# Side-chain preferences of an antibody Fv against a peptidyl-prolyl cis-trans isomerase

The target was a peptidyl-prolyl cis-trans isomerase from leotiomyceta, or possibly one domain of it: MGKNNAKASGGDKKAKGNQKGGDAKGTDKGKMKGGQSINVRHILCEKFSKKEEALEKIRNGSKFDDVAREYSEDKARAGGSLGWKNKGDLDPSFEEVAYGLEESSTGKPVIGEAKTGFGYHIIMVEGRK

The starting Fv, with its heavy chain (HC) and light chain (LC) each numbered sequentially, was: VH: EVQLVESGGGLIQPGGSLRLSCAASGLTLSNYAMHWVRQAPGKGLEWVSVLGLGGFQDYADSVKGRFTISRNNSKNTLYLQMNSLRAEDTAIYYCARALRFSFDSWGQGTLVTVSS VL: DIQMTQSPSSVSASVGDRVTITCRASQGIRNDLAWYQQKPGKAPQLLIYAASNLQSGVPPRFSGSGSGTDFTLTITSLQPEDFASYYCQQTFDGPPYTFGGGTKVEIK

Folding the sequences together gives this model.
């Protein structure tokens, strides 16, 4: 219903592969069940060099949401927040990066990068469920 | 003073591999997007690859899957690993720093010749 | 990819002449265009960024103009040291940052 995913949603949704069913982790506490939904933020820039400027600010200690308000061409007023997303809701290249990120906060972000048809993304994940 | 010095070029057979290096002084490579640009003998400039300051990579279609850009921050050195080389890869290879939507610093280049 | 068409491919001119080189993009690129000079046997050097801004140290006889799809590099009084090849480059949005085919300026 309503795939109003901001610019992180791919226009071309490739075949949705089923995620693996593995769910039990004996000693591995780093991976938890219920990691199919993520609470995600991004900074979208059409220009590569603008994305590089935004990234420099994050690496120099600026908060992710503040940089998003200044630099992002999507959801800037929300500090880049896309809210909770399930697998399949996002562009495949964005989603592959986002699901690989550890949870973090805007003050100490763990980030990844992706390119989509909308431009260049800097991505962080604030939560999983 | 910013200096970029390429090395690792030479003569190689088709199908071979080479790794180019770009040693930087007067700048910290990991603070900038770094590019490779090549120029076939007597021809124009062709963009090859970028490494963003955060590690983002992109490549010209003509080299995708064969070339890999990387850097070693402790050596302040950019690399271009070139595999499955073809005659059309023959060129002088330059590394360049991006600043203000342009390439404001270039190395002197290193020649790669791919020939039987 | 954005195609950059540069003309002429070569020009012969005398010292003191005005030389004009044009570059056309296959789509609008706003002002995201750079110009480079390459002297024989040397690496390219940046002349102009963002269509019209002179790089530090570039003589004022060089100027750039244009926006959208049509761009011009002008040398208002050609000097002997201006014998070189000149390239435009689009830097619109992101790589690939394609170059024009080049213009060789020969001093006569």
């Amino acid at each position: 219903m309503g795939k109003n995913n901001a610019k992180a949603s791919g226009g071309d949704k490739k075949a949705k592969g089923n995620q693996k069913g593995g769910d039990a982790k004996g000693t591995d506490k780093g991976k938890m069940k219920g990691g199919q939904s993520i609470n995600v933020r991004h900074i979208l820039c059409e220009k590569f060099s603008k994305k590089e400027e935004a990234l420099e600010k994050i690496r120099n200690g600026s908060k992710f949401d503040d940089v998003a308000r200044e630099y992002s061409e999507d959801k800037a007023r929300a500090g880049g927040s896309l809210g909770w997303k399930n697998k399949g809701d996002l562009d495949p290249s964005f989603e592959e990066v986002a699901y690989g990120l550890e949870e973090s906060s805007t003050g100490k972000p763990v980030i990844g990068e992706a390119k989509t048809g909308f431009g260049y993304h800097i991505i962080m994940v604030e939560g999983r469920k | 003073e910013v200096q970029l010095v390429e090395s690792g070029g030479g003569l190689i057979q088709p199908g071979g591999s080479l790794r180019l290096s770009c040693a930087a002084s007067g700048l910290t490579l990991s603070n900038y997007a770094m590019h490779w640009v090549r120029q076939a003998p007597g021809k124009g400039l062709e963009w090859v690859s970028v490494l963003g300051l955060g590690g983002f990579q992109d490549y010209a279609d003509s080299v995708k899957g064969r070339f890999t850009i990387s850097r070693n921050n402790s050596k302040n050195t950019l690399y271009l690993q070139m595999n499955s080389l073809r005659a059309e890869d023959t060129a002088i290879y330059y590394c360049a720093r991006a600043l203000r939507f342009s390439f404001d610093s270039w190395g002197q280049g290193t020649l790669v010749t791919v020939s039987s | 990819d954005i195609q950059m068409t540069q003309s002429p491919s070569s020009v012969s001119a005398s010292v003191g002449d005005r030389v004009t080189i044009t570059c056309r993009a296959s789509q609008g690129i706003r002002n995201d265009l750079a110009w480079y000079q390459q002297k024989p046997g040397k690496a390219p050097q940046l002349l102009i960024y963002a269509a019209s801004n002179l790089q530090s140290g570039v003589p004022p006889r060089f100027s750039g103009s244009g926006s959208g799809t049509d761009f011009t590099l002008t040398i208002t009084s050609l000097q002997p040291e201006d014998f070189a090849s000149y390239y435009c480059q689009q830097t619109f949005d992101g790589p690939p940052y394609t170059f024009g085919g080049g213009t060789k300026v020969e001093i006569k």

All structures and binding outcomes described here were predicted by computation, and none was measured in an assay.

## The heavy chain along the target helix

The first variant was HC S30R+L53I. The backbone of Ser30, in CDR-H1, had hydrogen-bonded to target Arg59. Leu53, in CDR-H2, had lain against Glu52, Leu55 and Glu56 of a target helix, with backbone hydrogen bonds to Glu52 and Arg59. Predicted binding was stronger, and this variant became the working design.

Ile53 kept the bond to target Glu52 and still rested on Leu55 and Glu56, but neither mutated position bonded to Arg59 in this model. HC Arg30 brought a positive charge near target Arg59, while a similar approach by HC Arg71 disappeared. Isoleucine may have fitted the helix surface well, but the contacts did not clearly explain the gain, and neither mutation could be credited alone.

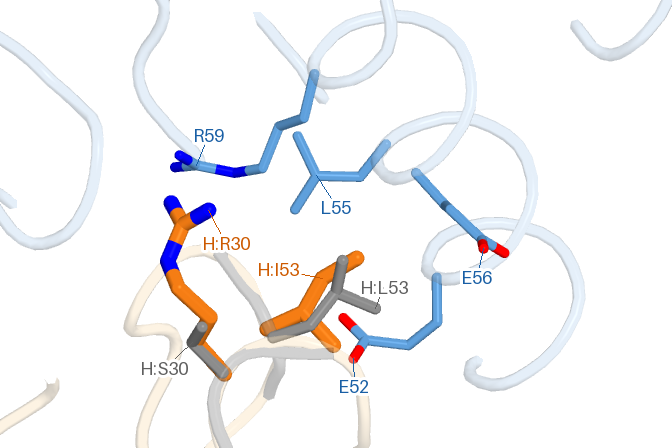
HC S30R+L53I beside target Glu52, Leu55, Glu56 and Arg59, with the old binder overlaid on the new pose, old side chains in gray, new ones in orange and target residues in blue. Here and below, any dashes link polar atoms that lie close in one sampled model; the discussion ignores those that don't recur across predictions.

## CDR-H2 and CDR-L3 around target Phe48

HC G55R+LC G94Q replaced two glycines. HC Gly55 had only grazed target Glu113, and LC Gly94, in CDR-L3, had brushed target Phe48 and Tyr120. The variant was predicted to bind much more weakly. It could not be placed reliably on the target, so no new contacts could be assigned. Glycine fits tight spaces and permits backbone angles that other residues resist, and either loop may have depended on this.

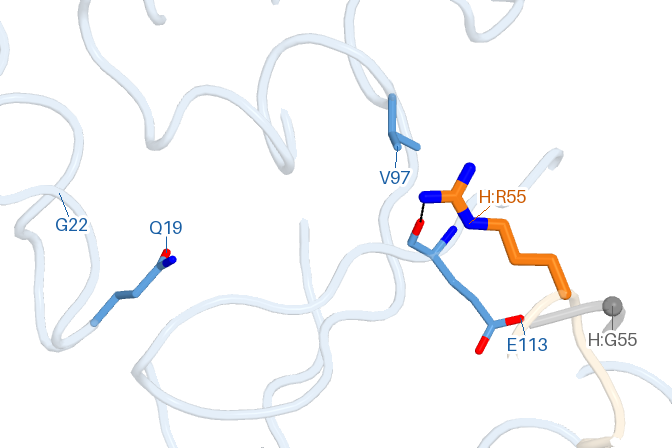
HC G55R, shown with target Gln19, Gly22, Val97 and Glu113.

The next variant combined HC V50I+D58N with LC D93S. HC Val50 had rested against target Phe48, whereas HC Asp58 had no lasting contact. LC Asp93 had lain against the similarly charged target Glu46 and shared a backbone-to-backbone hydrogen bond with Phe48. Predicted binding fell sharply, and the pose was again uncertain. The extra carbon of Ile50 might have crowded target Phe48, but the three mutations could not be separated.

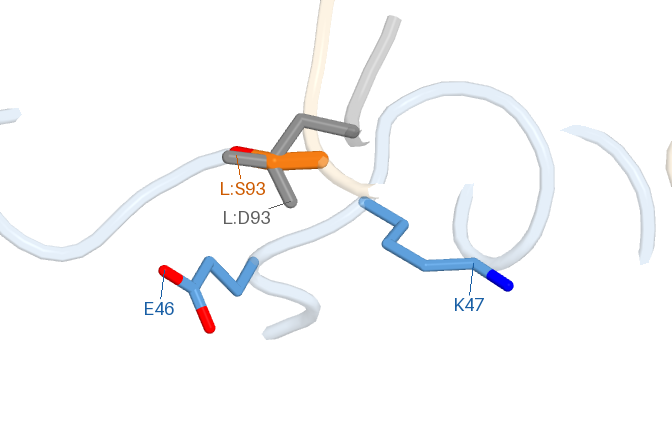
LC D93S, shown with target Glu46 and Lys47.

LC P96I changed a CDR-L3 proline that made no consistent contact with the target. The predicted binding was far weaker than that of the working design. Ile96 also stayed clear of the target, but the pose moved. HC Val50 left target Phe48, and the salt bridge from LC Asp32 to target Lys47 was lost. A new backbone hydrogen bond from HC Gly54 to target Glu113 did not compensate. Because proline restricts the backbone, Pro96 probably helped hold the loop in its binding shape.

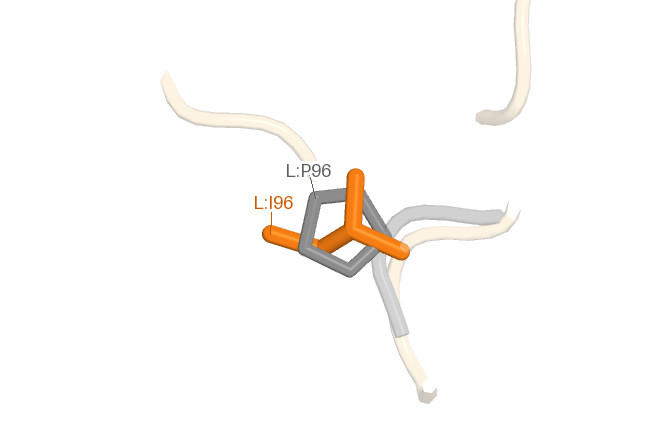
LC P96I, with the old binder overlaid on the new pose and no target residue near enough to be drawn.

LC G94Y put an aromatic ring on the glycine that lightly touched target Phe48 and Tyr120. This variant was predicted to bind far more weakly, and no trustworthy pose emerged. Aromatic rings often pair well, but here the result suggested that there was no room for another, or that the loop needed glycine's backbone freedom.

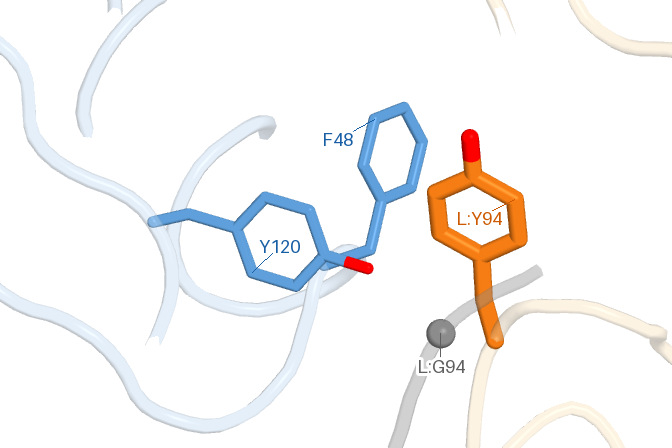
LC G94Y, shown with target Phe48 and Tyr120.

LC D93L replaced the aspartate that sat against target Glu46 and bonded through its backbone to target Phe48. The variant was predicted to bind more tightly and took over as the working design.

Leu93 preserved the backbone bond and the contact with Glu46, while LC Arg30 gained a salt bridge to that same glutamate. Removing a negative charge probably relieved repulsion and left Glu46 freer to pair with the arginine. Leucine could also lie against the nonpolar stem of the glutamate side chain. Loss of the charge was therefore an unlikely explanation for the earlier result with D93S, although serine was never tested alone.

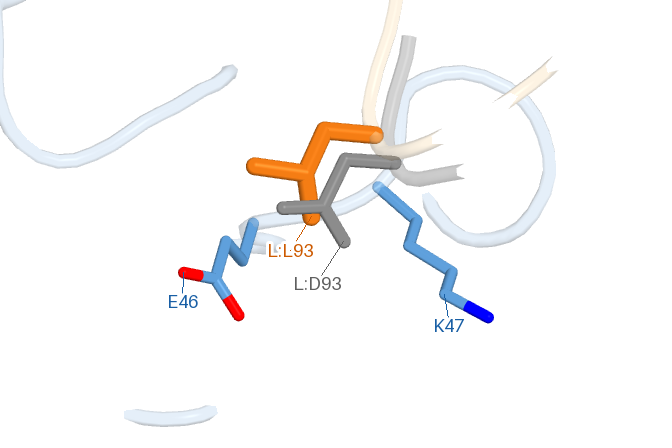
LC D93L, shown with target Glu46 and Lys47.

LC G94I placed a branched aliphatic side chain at the glycine bordering target Phe48 and Tyr120. Predicted binding was much weaker, and the complex could not be modelled with confidence. Isoleucine had thus fared like tyrosine, which pointed to a limit on space or backbone geometry more than to a problem with aromatic rings.

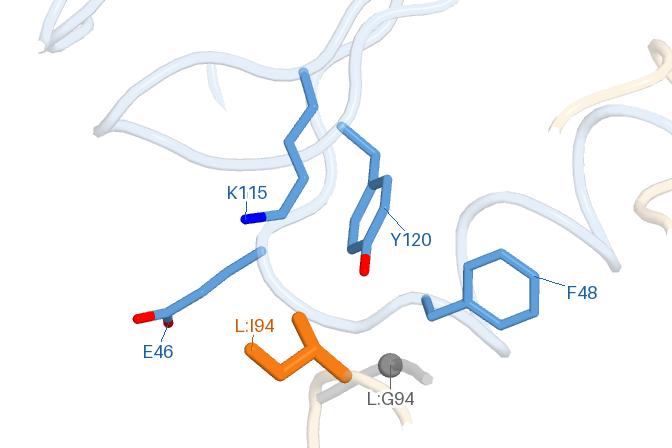
LC G94I, shown with target Glu46, Phe48, Lys115 and Tyr120.

HC Y59R+LC G94R introduced two arginines, one for a CDR-H2 tyrosine with no persistent target contact and one for the same glycine beside target Phe48 and Tyr120. The pair was predicted to bind much more weakly and gave no dependable pose. Given the single mutations at LC position 94, losing the glycine could have been sufficient, and the effect of HC Y59R remained unknown.

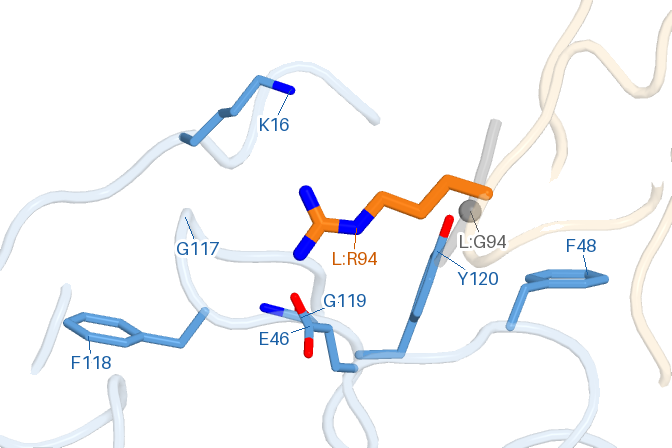
LC G94R, shown with target residues including Glu46, Phe48, Phe118 and Tyr120.

## The heavy-chain loops facing the target helix and strand

HC Y32N+G54L was combined with LC T91V. Neither HC Tyr32 nor LC Thr91 had regularly contacted the target, and HC Gly54 had only skimmed target Leu55 and Glu113. Predicted binding became stronger, and all three mutations were carried into the working design.

Leu54 now lay against target Leu55, Ile111, Gly112 and Glu113, spanning the helix and a neighbouring strand, while Asn32 and Val91 remained out of contact. HC Arg30 settled against target Arg59, and HC Ala33 against target Glu52. HC Asn31 switched its hydrogen bond from target Arg59 to Asn60, and HC Phe56 lost contact with target Lys115. Covering the nonpolar patch at Leu55 and Ile111 was the most plausible source of the gain, although indirect effects of the other two mutations could not be excluded.

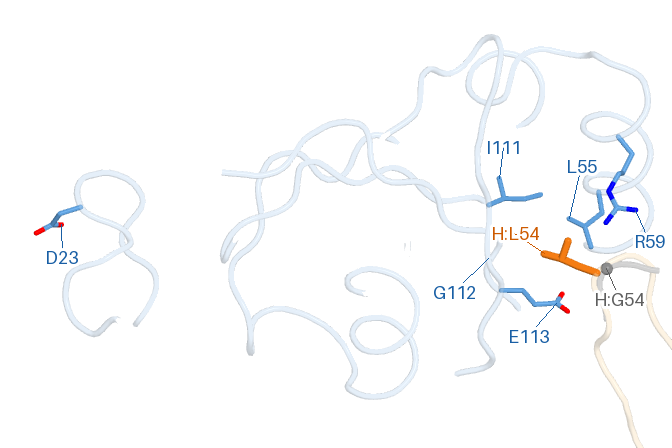
HC G54L, shown with target residues including Leu55, Arg59, Ile111, Gly112 and Glu113.

HC R100S altered a CDR-H3 arginine that formed a salt bridge with target Glu53 and a backbone hydrogen bond with target Ser49. Predicted binding was essentially unchanged, and the working design kept its arginine. Ser100 retained the backbone bond and hydrogen-bonded to Glu53, while the bond from HC Asn31 to target Asn60 disappeared. A neutral polar partner seemed to serve Glu53 about as well as a charged one, perhaps because water weakens salt bridges at a protein surface.

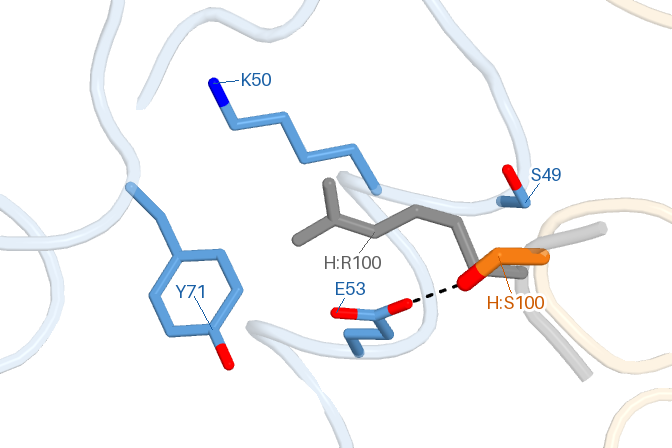
HC R100S, shown with target Ser49, Lys50, Glu53 and Tyr71.

HC L99F enlarged the adjacent leucine, which had no stable contact with the target. The variant was predicted to bind about as tightly as the working design and was not adopted. Phe99 did not engage the target either. The bond from HC Asn31 to target Asn60 again vanished without evident cost, suggesting that it contributed little.

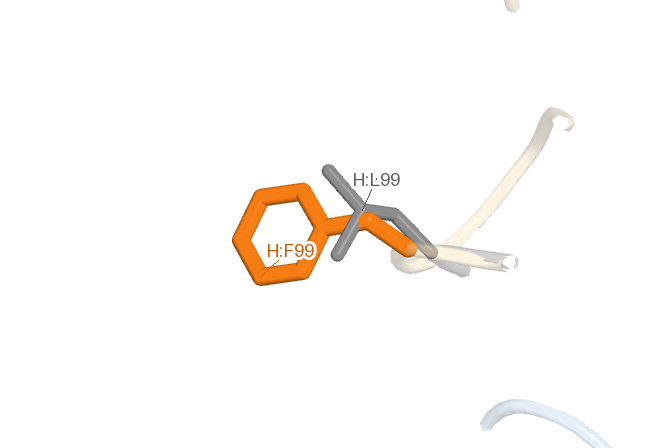
HC L99F, with the old binder overlaid on the new pose and no target residue within drawing range.

HC A33L lengthened the CDR-H1 alanine that rested against target Glu52. Predicted binding was far weaker. Leu33 reached target Phe48 and Ser49 as well as Glu52, and new contacts joined HC Leu54 to target Arg59 and the backbone of LC Val91 to target Lys47. However, HC Ile53 lost target Leu55, HC Leu54 lost Ile111, and HC Asn31 lost Asn60. The larger side chain probably acted as a wedge, gaining local contact while displacing CDR-H2 from the nonpolar patch.

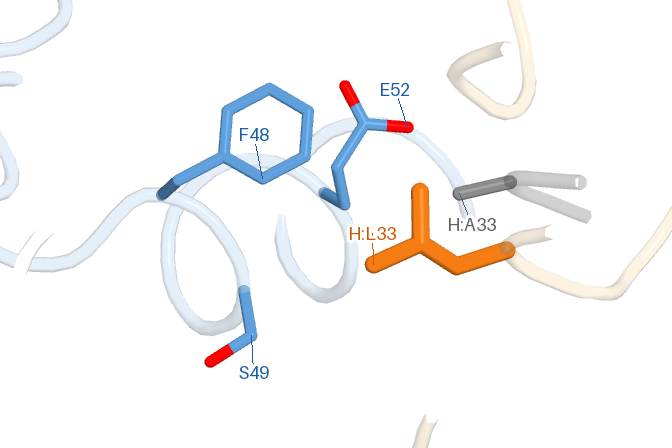
HC A33L, shown with target Phe48, Ser49 and Glu52.

## Side chains bordering target Phe48 and Glu52

LC G94L+Y97Q changed two CDR-L3 residues with only glancing contacts, Gly94 with target Phe48 and Tyr120, and Tyr97 with target Phe48 and Ser49. The variant was predicted to bind far more weakly.

Leu94 lay against target Phe48 and bonded through its backbone to Tyr120, Gln97 only brushed Ser49, and LC Phe92 met target Lys47. Across the interface, HC Arg30 no longer rested on target Arg59, and HC Asn31 lost its bond to Asn60. Making room for leucine may have disturbed the wider fit, in keeping with the other replacements of Gly94, though the loss of Tyr97 could also have mattered.

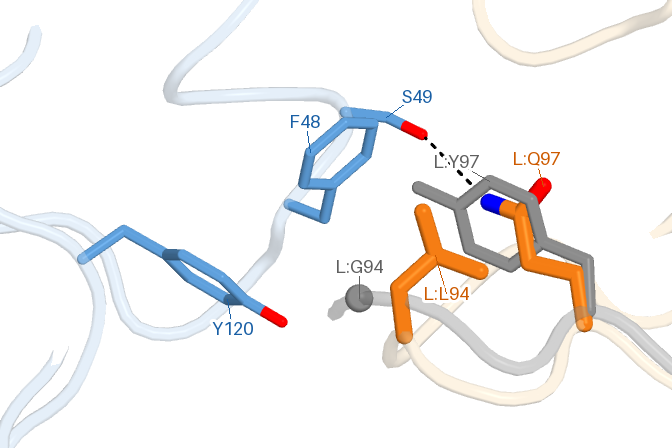
LC G94L+Y97Q beside target Phe48, Ser49 and Tyr120, with the old binder overlaid on the new pose.

HC A33G+I53N+L54I altered three residues facing the target helix. Ala33 had touched target Glu52. In the working design, Ile53 had covered target Glu52, Leu55, Glu56 and Arg59, and Leu54 had covered Leu55 and Ile111 through Glu113. Predicted binding weakened greatly.

Gly33 scarcely reached target Glu52. Asn53 kept the backbone bond to Glu52 and hydrogen-bonded to Arg59, but its close packing shrank to Leu55. Ile54 exchanged target Gly112 for Arg59. HC Arg30 and Asn31 also lost their hydrogen bonds to target Arg59 and Asn60, respectively. Reduced nonpolar coverage of the helix was a likely cause, but no single mutation could be blamed.

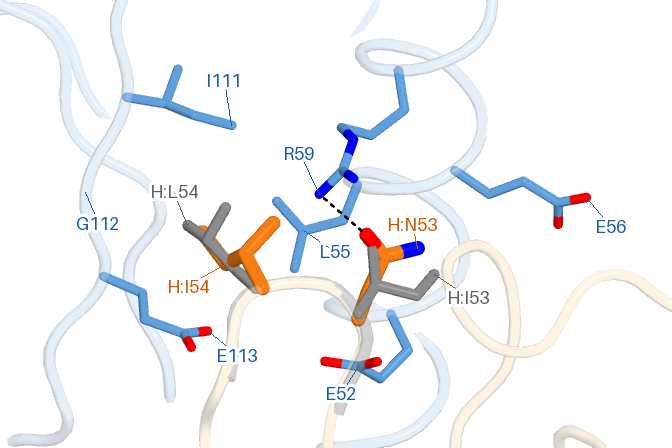
HC I53N+L54I, shown with target Glu52, Leu55, Glu56, Arg59, Ile111, Gly112 and Glu113.

## What the target wants from a binder

The best design overall carried HC S30R+Y32N+L53I+G54L and LC T91V+D93L. It had a confidently modelled interface and was predicted to bind much more tightly than the starting Fv.

Its sequence was: VH: EVQLVESGGGLIQPGGSLRLSCAASGLTLRNNAMHWVRQAPGKGLEWVSVLGILGFQDYADSVKGRFTISRNNSKNTLYLQMNSLRAEDTAIYYCARALRFSFDSWGQGTLVTVSS VL: DIQMTQSPSSVSASVGDRVTITCRASQGIRNDLAWYQQKPGKAPQLLIYAASNLQSGVPPRFSGSGSGTDFTLTITSLQPEDFASYYCQQVFLGPPYTFGGGTKVEIK

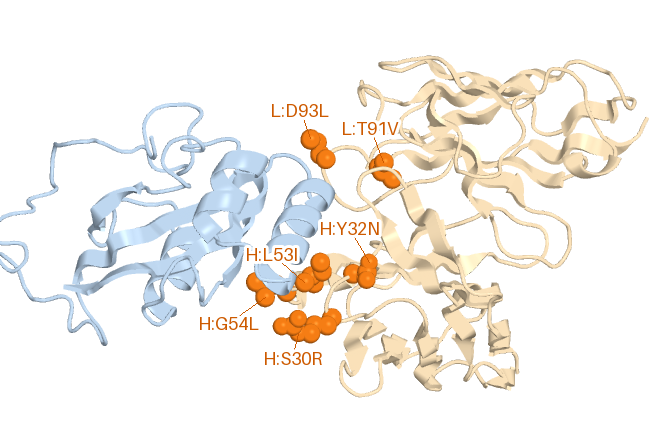
The final complex, with the target in pale blue, the binder in pale orange and side chains that differ from the start as orange spheres.

The predictions favored nonpolar coverage of two target surfaces. Phe48 was enclosed by HC Val50, HC Phe56 and LC Pro95, and anchored by the backbone of LC position 93. The helix around Glu52 and Leu55, together with nearby Ile111, was best served by aliphatic side chains, Ile53 and Leu54 of the HC, with a small alanine at HC position 33.

Near target Glu46 and Lys47, the predictions favored an uncharged leucine at LC position 93, alongside salt bridges from LC Arg30 and Asp32, respectively. Target Glu53 accepted either arginine or serine at HC position 100, and HC position 99 tolerated leucine or phenylalanine.

The predictions argued against a negative charge beside target Glu46, added bulk at HC position 33, and replacement of LC Gly94 or Pro96. Those two CDR-L3 residues made little or no contact with the target, yet they appeared to support the fit on which the other contacts depended.